The target is a JAB domain-containing protein, or possibly one domain of it, with this sequence: MWKQEAEKHFQGCKPAEGCGLLAEKDGKEFFWPCKNLASHLDVEITFAIDPLDYAACEDSGAEVLAVIHSHVEGGAEPSEADKKNCRIFMLDWYIYSIQDDNWHYMETELC

The starting binder is a nanobody, numbered sequentially along its chain: EVQLVESGGGLVQAGGSLRLSCVASGITYKPLFQAWYRQPPGNERDWVATILDDDIVYADSVKGRFTVSRDNAKNTLYLQMNSLEPEDTATYYCWDYRSNIWGQGTLVTVSS

The predicted pose of the binder on its target:
Amino acid sequence: MWKQEAEKHFQGCKPAEGCGLLAEKDGKEFFWPCKNLASHLDVEITFAIDPLDYAACEDSGAEVLAVIHSHVEGGAEPSEADKKNCRIFMLDWYIYSIQDDNWHYMETELC
Amino acid sequence: EVQLVESGGGLVQAGGSLRLSCVASGITYKPLFQAWYRQPPGNERDWVATILDDDIVYADSVKGRFTVSRDNAKNTLYLQMNSLEPEDTATYYCWDYRSNIWGQGTLVTVSS
Repeated sequence: MWKQEAEKHFQGCKPAEGCGLLAEKDGKEFFWPCKNLASHLDVEITFAIDPLDYAACEDSGAEVLAVIHSHVEGGAEPSEADKKNCRIFMLDWYIYSIQDDNWHYMETELC
Repeated sequence: EVQLVESGGGLVQAGGSLRLSCVASGITYKPLFQAWYRQPPGNERDWVATILDDDIVYADSVKGRFTVSRDNAKNTLYLQMNSLEPEDTATYYCWDYRSNIWGQGTLVTVSS
């Protein structure tokens, strides 16, 4: 299941927020881990997906369905920055709270 | 069709400055997510900086020396590079998220 793979990736990214993509190929959904370029920066942007990882996912022939990232501290509720990024990416959005061990989902149309 | 064309590269001595431009054509949307990357000779492409709307994030290796700006009227993304070091020698590329298009690159060579 892609959620279990994402959670494993996010644990490995601590203390930084992790990120990745929910992708689909041949009717099967899977987690595509990505590098968080903002992992060491104190800015309002909580993460920045490495464009090389995004391009590689599309080049594999997969369809990108959503962006996924983690919150290390705090709940899974989206920040204002997360909502802004959701609008910019124009993709559905998932947030995993490592602290609370739960998920939040946003449809791109509701951002 | 979206096209990105980088320019402004060249040979410069260490400590010098260059300003790179990335001119976009064929864009029918406001570019909100764009980035600069570089590829040192014989190495993999490294991230330099990202602009998300008005927020700009830099790699640690260039922070304080490089500045990104964008002129939406000209559809141009800029990279101002100051205090250049030999380690900055690379082909510099711009990238646009929405089109998923890379430019052809512009070569920067920093001599000691």

All structures and changes in binding described here are computed, not measured.

Is Val57→Ile + Tyr58→Trp, in the binder's CDR2, predicted to weaken or strengthen its grip on the target? Strengthen it. Val57 rests on the target's Leu41 and Ile45, whereas the larger Ile57 meets Leu37. Tyr58 only grazes the target's Leu41, and Trp58 makes no lasting contact. Isoleucine suits this hydrophobic loop, but neither change can be credited alone. This mutant becomes the reference, the best design so far, on which further changes are made.

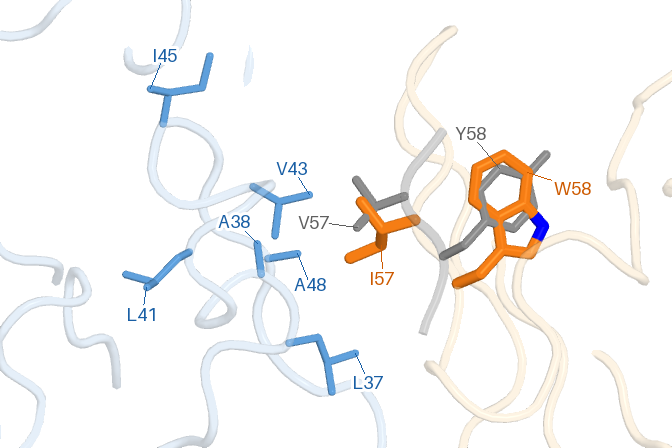
Val57→Ile + Tyr58→Trp near the target's Leu37, Leu41 and Ile45, with old side chains gray, new ones orange and target residues blue. The close-ups each come from a single predicted structure, whose polar contacts are dashed; a bond that most other predictions lack is treated as absent in the text.

Would Tyr97→Phe + Asn100→Tyr, in CDR3, be expected to tighten or loosen the grip? Loosen it greatly. In the reference, Tyr97 lies against the target's Tyr54 and Phe89 and hydrogen-bonds to the Phe89 backbone, while Asn100 hydrogen-bonds to the target's Glu58. Phenylalanine lacks a hydroxyl and tyrosine is much bulkier than asparagine, but the mutant has no reliable placement on the target, so the cause stays open. The reference stands.

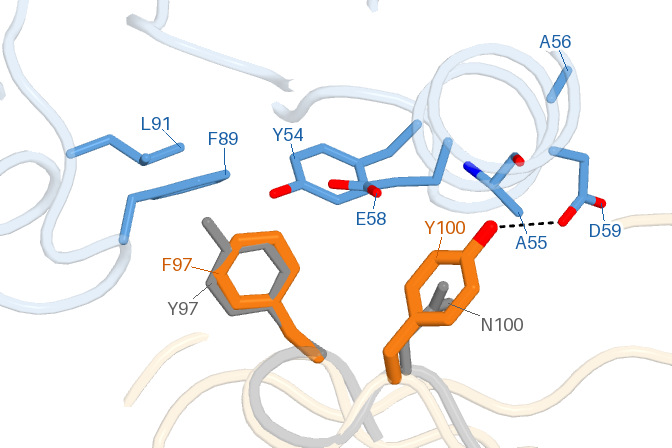
Tyr97→Phe + Asn100→Tyr near the target's Tyr54, Glu58 and Phe89.

If the binder carried Asp53→Ile + Ile57→Tyr + Tyr97→Trp + Arg98→Thr, would its predicted binding get stronger? No, it would weaken sharply, and the mutant is dropped. The reference's Asp53 forms a salt bridge with the target's Lys84, and Arg98 leans on the target's Met90. Isoleucine cannot supply that charge, a plausible cost, but two other contact sites also gain bulk and no dependable complex emerges to separate the effects.

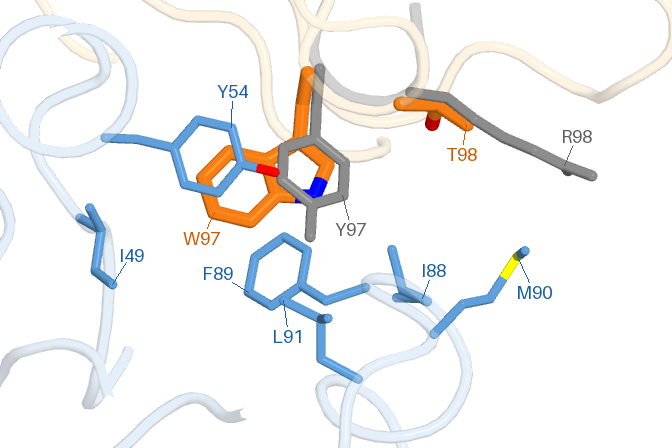
Tyr97→Trp + Arg98→Thr near the target's Tyr54, Phe89 and Met90.

Is modelled binding lower or higher after Leu52→Trp in CDR2? Lower, so the reference keeps its leucine. That side chain only brushes the target's Phe47, Ala48 and Ile88. A large aromatic ring could in principle make more of such a hydrophobic patch, but this mutant's position on the target is uncertain, and contacts do not explain the loss.

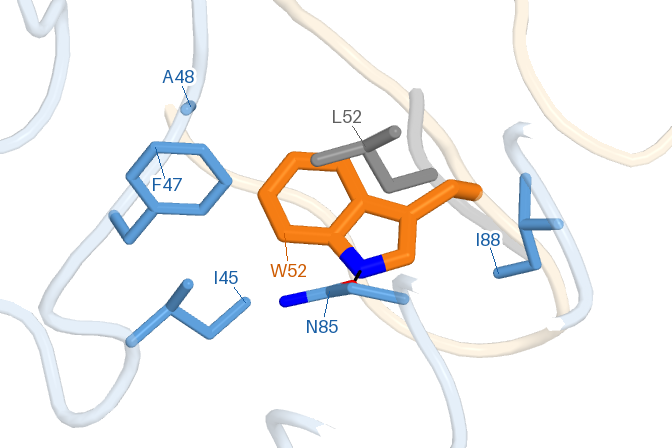
Leu52→Trp near the target's Phe47, Ala48 and Ile88.

Does Ala35→Leu + Leu52→Phe + Asp53→Glu + Tyr97→Phe damage predicted binding? It does, severely, and none of it is kept. The binder's Ala35, in CDR1, just reaches the target's Pro51, so leucine might crowd that spot. Glutamate retains the charge that pairs with the target's Lys84 but holds it farther out. With no convincing fit for the mutant, these remain guesses.

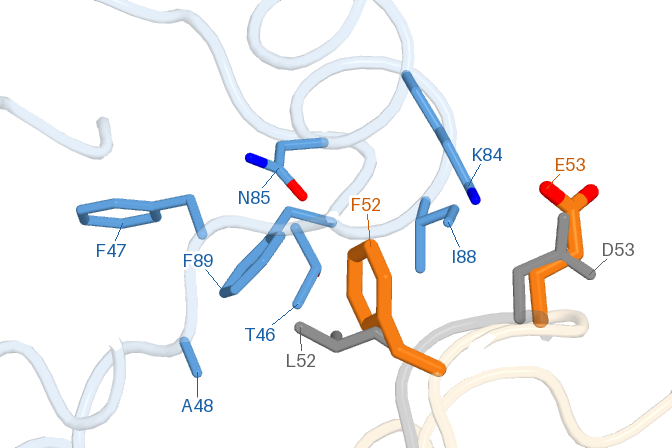
Leu52→Phe + Asp53→Glu near the target's Phe47, Lys84 and Ile88.

Is Trp95→Val, in CDR3, predicted to weaken or strengthen the grip? Weaken it greatly. The reference's Trp95 sits against the target's Pro51, and the valine mutant no longer settles into a clear binding position. Proline rings pack well on aromatic faces, so the small valine probably removes an important support. Trp95 stays.

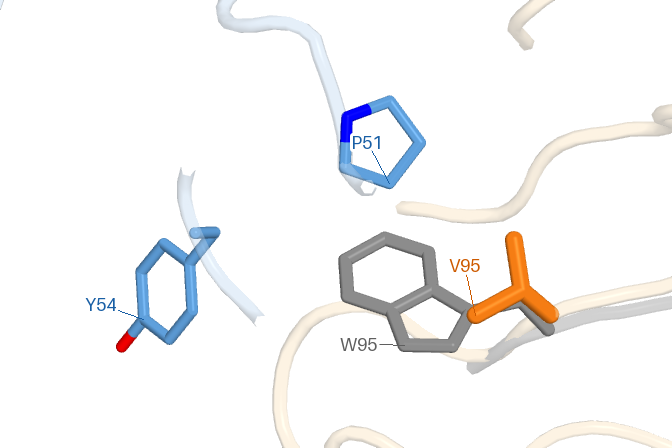
Trp95→Val near the target's Pro51 and Tyr54.

Would Thr50→Ser + Asp53→Tyr + Ile57→Phe + Asn100→Lys tighten or loosen the computed grip? Loosen it markedly, leaving the reference in place. The binder's Thr50 lightly touches the target's Leu37, on which Ile57 also rests. The mutant reshapes both, removes the charge facing the target's Lys84 and replaces the partner of its Glu58. It cannot be placed with confidence, and no single change can be blamed.

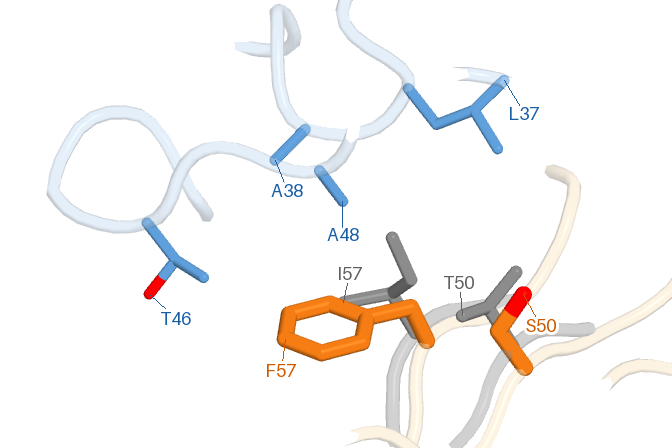
Ile57→Phe + Thr50→Ser, laid onto the reference's pose, near the target's Leu37 and Ala48.

If the binder carried Arg98→Tyr, would binding be expected to get stronger? No, it would stay about the same. Tyr98 keeps arginine's contact with the target's Met90 and adds packing and a backbone hydrogen bond at Ile88, which the binder's Leu52 now also presses against. The extra contacts bring no clear gain, though they suggest that a positive charge is dispensable here. Arg98 is retained.

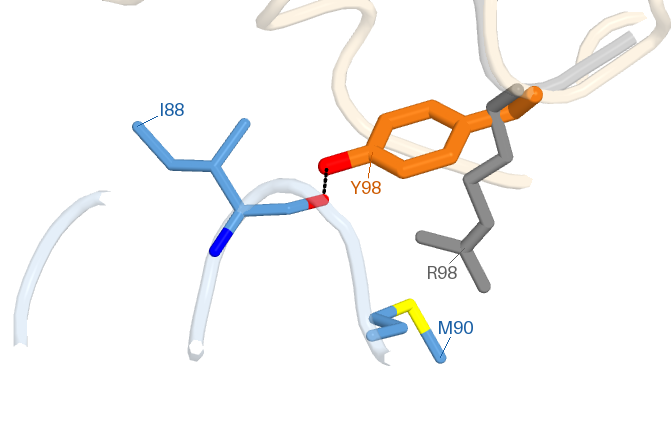
Arg98→Tyr near the target's Ile88 and Met90.

Is predicted binding lower or higher after Trp95→Met + Tyr97→Trp? Lower. Met95 still meets the target's Pro51. Trp97 spreads over the target's Ile49 and Pro51 as well as Tyr54 and Phe89, but lacks tyrosine's backbone hydrogen bond. The wider coverage may not make up for losing the ring at binder position 95, and the pair is discarded.

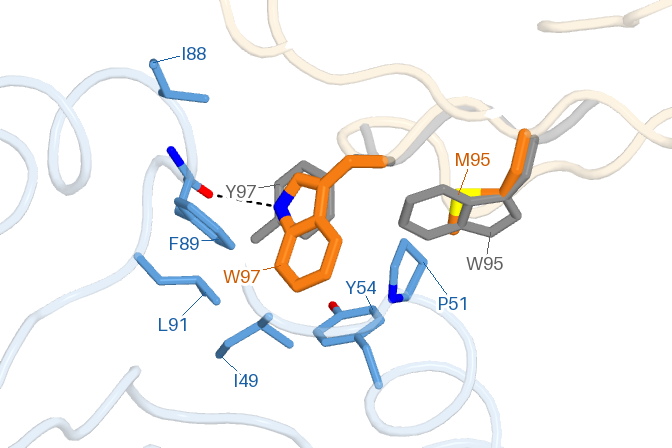
Tyr97→Trp + Trp95→Met near the target's Ile49, Pro51, Tyr54 and Phe89.

Does Ile56→Thr + Ile57→Leu + Trp58→Tyr + Tyr97→Met damage modelled binding? It doesn't; binding is stable, and the reference is unchanged. Binder position 56 has no lasting contact either way, and Tyr58 merely skims the target's Leu41. Leu57 trades the target's Leu37 for Ala38, Leu41, Ile45 and Ala48. Met97 keeps the packing on the target's Tyr54 and Phe89 without the hydrogen bond, suggesting that this bond is not essential. The binder's Ala35, Trp95 and Asn100 also gain contacts along the target's Pro51–Ala55 helix.

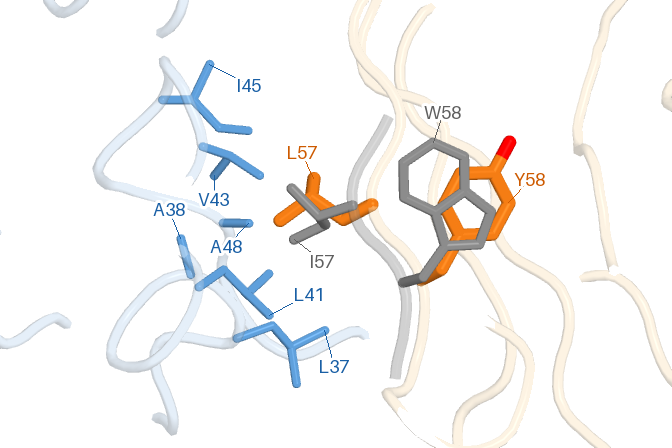
Ile57→Leu + Trp58→Tyr near the target's Leu37, Leu41 and Ile45.

Is Leu32→Phe + Thr50→Phe + Ile57→Val + Trp95→Leu expected to weaken or strengthen the grip? Weaken it greatly, so the mutant is set aside. Rings replace Leu32, which rests on the target's Ile88, and Thr50, beside its Leu37, while the side chains at 57 and 95 shrink. No trustworthy complex results. Losing Trp95 is a likely contributor, given its earlier replacements.

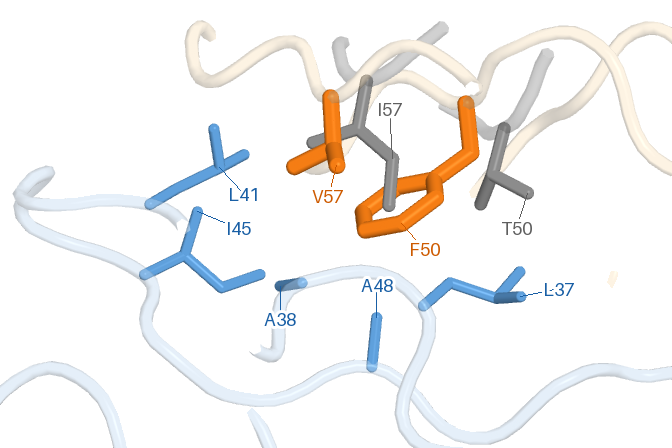
Ile57→Val + Thr50→Phe near the target's Leu37, Leu41 and Ile45.

Would Phe33→Met + Asp53→Val tighten or loosen the predicted grip? Loosen it considerably, and the reference stands. Phe33, in CDR1, packs against the target's Phe89, and Asp53 pairs with its Lys84. The mutant gives up both an aromatic ring and a charge pair, and either loss could explain why it finds no definite seat on the target.

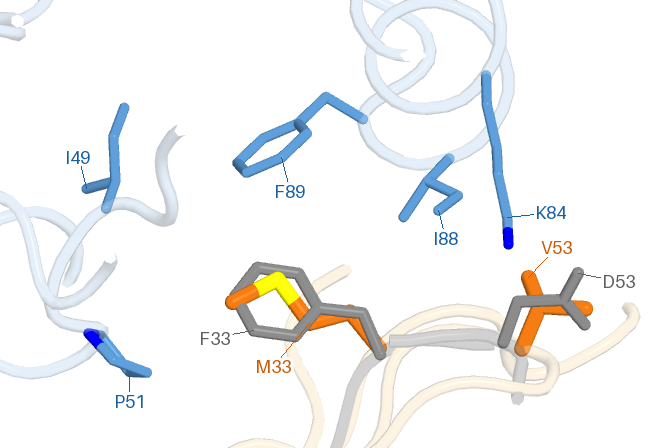
Phe33→Met + Asp53→Val near the target's Lys84 and Phe89.

If the binder carried Leu32→Val + Leu52→Trp + Trp58→Tyr + Tyr97→Met, would modelled binding get stronger? Yes, it would, and all four changes enter the reference. Val32 adds the target's Phe89 to its Ile88 contact. Trp52 lies against the target's Ile45, Phe47, Ala48 and Phe89, where leucine made only light contact. Met97 holds the target's Tyr54 and Phe89, Tyr58 stays peripheral, and the binder's Trp47, Asp53 and Trp95 gain packing. Since Leu52→Trp alone lowers predicted binding, its value seems to depend on its companions; perhaps the smaller residues at 32 and 97 give it room.

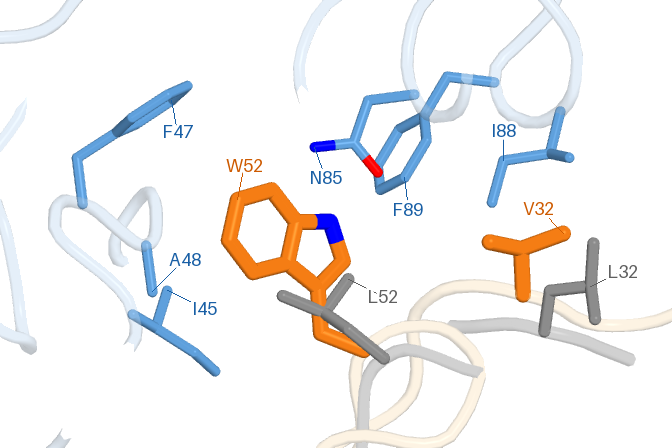
Leu52→Trp + Leu32→Val near the target's Ile45, Phe47, Ile88 and Phe89.

Is computed binding lower or higher after Thr50→Val in CDR2? Much higher, and this becomes the reference. Threonine only grazes the target's Leu37 and Pro51, whereas valine packs against Pro51. The two are similar in shape, so exchanging a hydroxyl for a methyl probably suits these nonpolar surroundings. Elsewhere, the binder's Phe33 gains the target's Ile49, Ile57 gains Leu37, and Asp54 forms a salt bridge with Lys84.

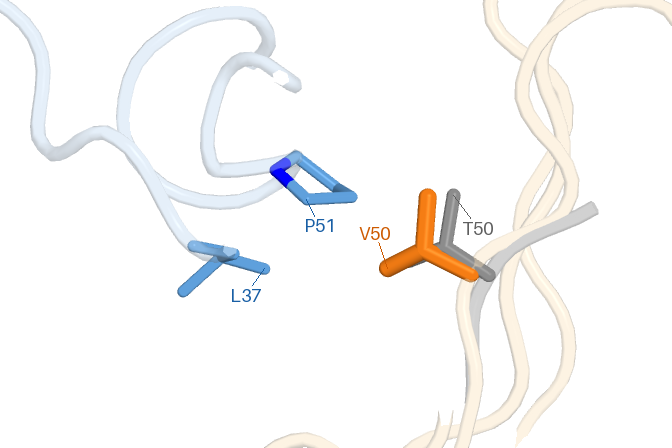
Thr50→Val near the target's Leu37 and Pro51.

Does Asp53→Tyr + Ile57→Val + Trp95→Phe + Arg98→Pro damage predicted binding? It does, badly, and is not adopted. In the reference, Ile57 now covers the target's loop from Leu37 to Ile45, Trp95 meets Pro51 and Tyr54, and Arg98 hydrogen-bonds to the backbone of Ile88 and Phe89. The mutant shrinks both hydrophobic residues, removes a partner of the target's Lys84 and introduces proline, which cannot donate hydrogen bonds. Its placement is too uncertain to apportion the loss.

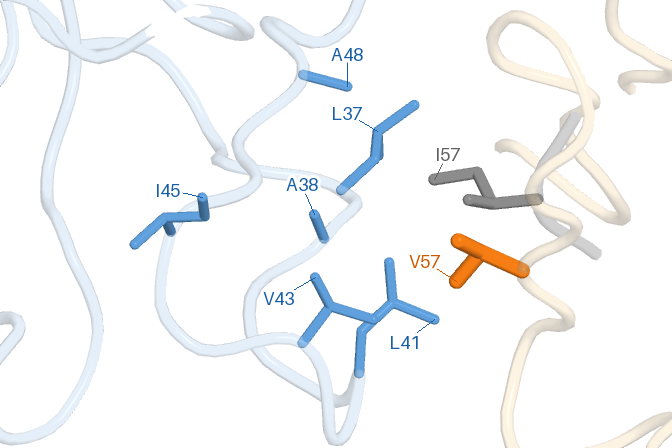
Ile57→Val near the target's Leu37, Leu41, Val43 and Ile45.

Is Asp54→Tyr + Asn100→Lys predicted to weaken or strengthen the grip? Weaken it greatly. The binder's new tyrosine gives up the salt bridge to the target's Lys84 and finds no steady partner. Lys100 gains a salt bridge to the target's Glu58 but loses asparagine's packing on Ala55 and hydrogen bond to Asp59. The binder's Trp52 picks up the target's Asn85, while Val32 and Arg98 lose their hold on Phe89. The new charge pair apparently cannot offset these losses, and the reference stands.

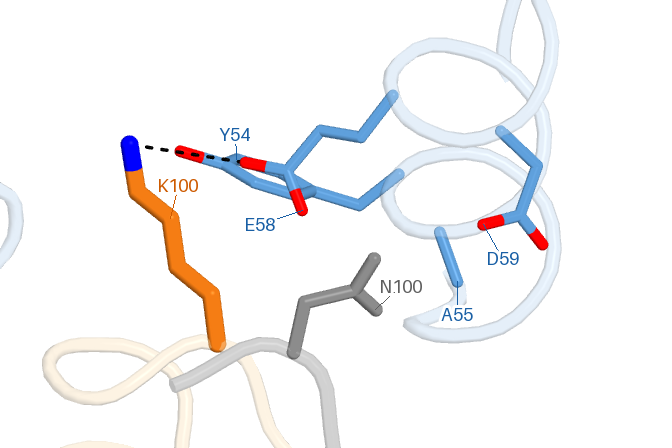
Asn100→Lys near the target's Ala55, Glu58 and Asp59.

Would Asp55→Thr, in CDR2, tighten or loosen the modelled grip? Probably neither. Both side chains rest on the target's Ile45, so charge seems unnecessary there. The binder's Trp52 gains a hydrogen bond to the target's Asn85 but loses Phe47 and Ile49, and Phe33 also loses Ile49. Asp55 remains.

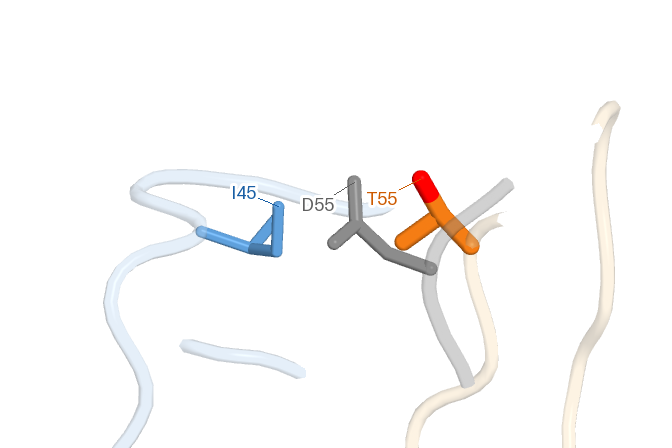
Asp55→Thr beside the target's Ile45.

If the binder carried Asp55→Glu + Asn100→Asp, would predicted binding get stronger? No, it would fall steeply. Glu55 still rests on the target's Ile45, but Asp100 puts a negative charge beside the target's Glu58 and loses the hydrogen bond to Asp59. The binder's Arg98 also loses its backbone hydrogen bonds, although Tyr29 and Val50 gain packing. Repulsion is the likeliest cause, though it is not tested alone. Neither change is kept.

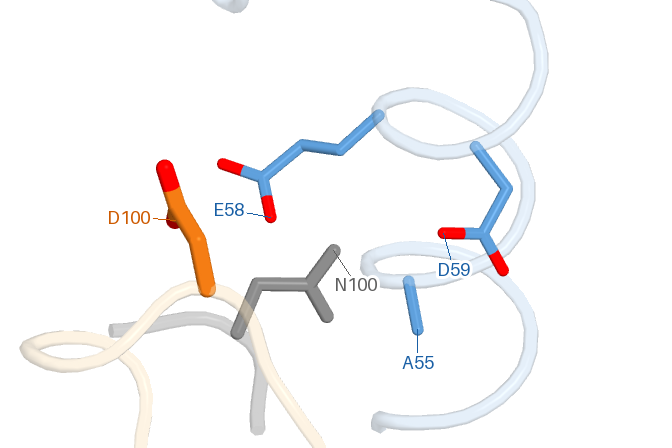
Asn100→Asp near the target's Ala55, Glu58 and Asp59.

Is expected binding lower or higher after Trp52→Phe + Ile57→Lys + Tyr58→Trp + Arg98→Lys? Much lower, so the reference holds. Phe52 keeps only the target's Ala48 and Phe89, giving up Ile45, Phe47, Ile49 and Trp93. Lys57 exchanges broad hydrophobic packing for a salt bridge to the target's Asp42, and Trp58 has no lasting contact. Lys98 loses the backbone hydrogen bonds and scarcely reaches the target's Met90. The binder's Asp54 also loses its salt bridge. Together these losses plausibly outweigh the new polar contacts.

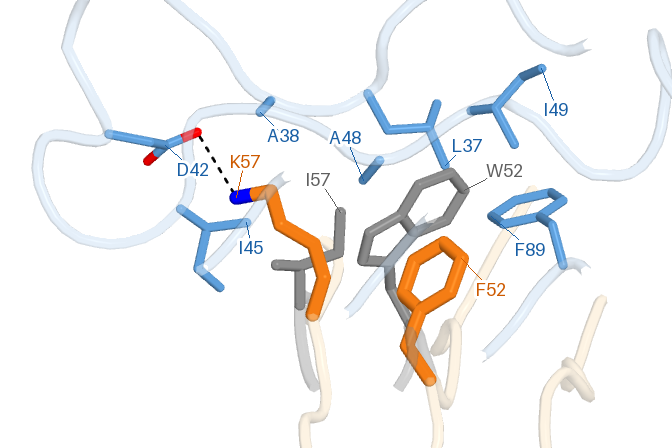
Trp52→Phe + Ile57→Lys near the target's Leu37, Asp42, Ile45 and Phe89.

The best design overall carries Leu32→Val + Thr50→Val + Leu52→Trp + Val57→Ile + Tyr97→Met, with position 58 back to tyrosine. It is predicted to bind far better than the starting binder, with a confidently modelled interface, and its sequence is: EVQLVESGGGLVQAGGSLRLSCVASGITYKPVFQAWYRQPPGNERDWVAVIWDDDIIYADSVKGRFTVSRDNAKNTLYLQMNSLEPEDTATYYCWDMRSNIWGQGTLVTVSS

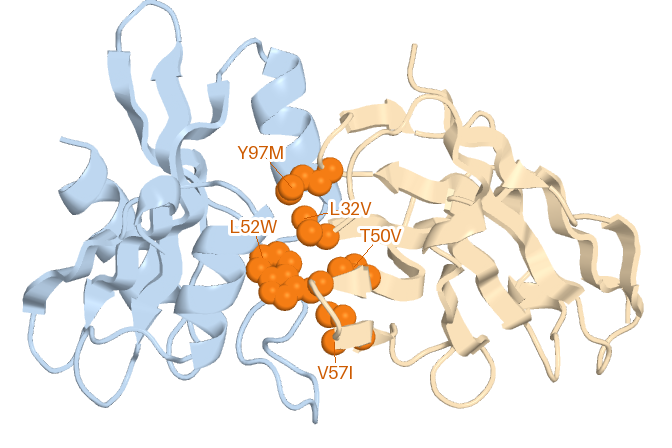
The whole final complex, with the target pale blue, the binder pale orange and side chains that differ from the start as orange spheres.

For this target, the predictions favor a closely fitted hydrophobic core. The binder's Val50 and Trp95 cover the target's Pro51, and give the clearest single-change evidence: valine over threonine at 50, and tryptophan over valine at 95. Around the target's Phe89 they favor Phe33 with the combination of small Val32, broad Trp52 and flexible Met97. Position 57 suits an aliphatic side chain against the target's Leu37–Ile45 loop. The framework's Tyr37, Trp47 and Trp102 also contact the target, but are never varied.

At the edges, the predictions favor Asp53 and Asp54 facing the target's Lys84, neutral Asn100 beside its Glu58 and Asp59, and a residue at 98 that can pack on its Met90 and hydrogen-bond to the nearby backbone. Binder position 55 tolerates threonine, and 56 and 58 contribute little direct contact. The changes to avoid are shrinking Trp95 and, on the less certain evidence of combined changes, replacing Asp53 or Asp54, putting either charge at 100, or trading hydrophobic packing for a new salt bridge.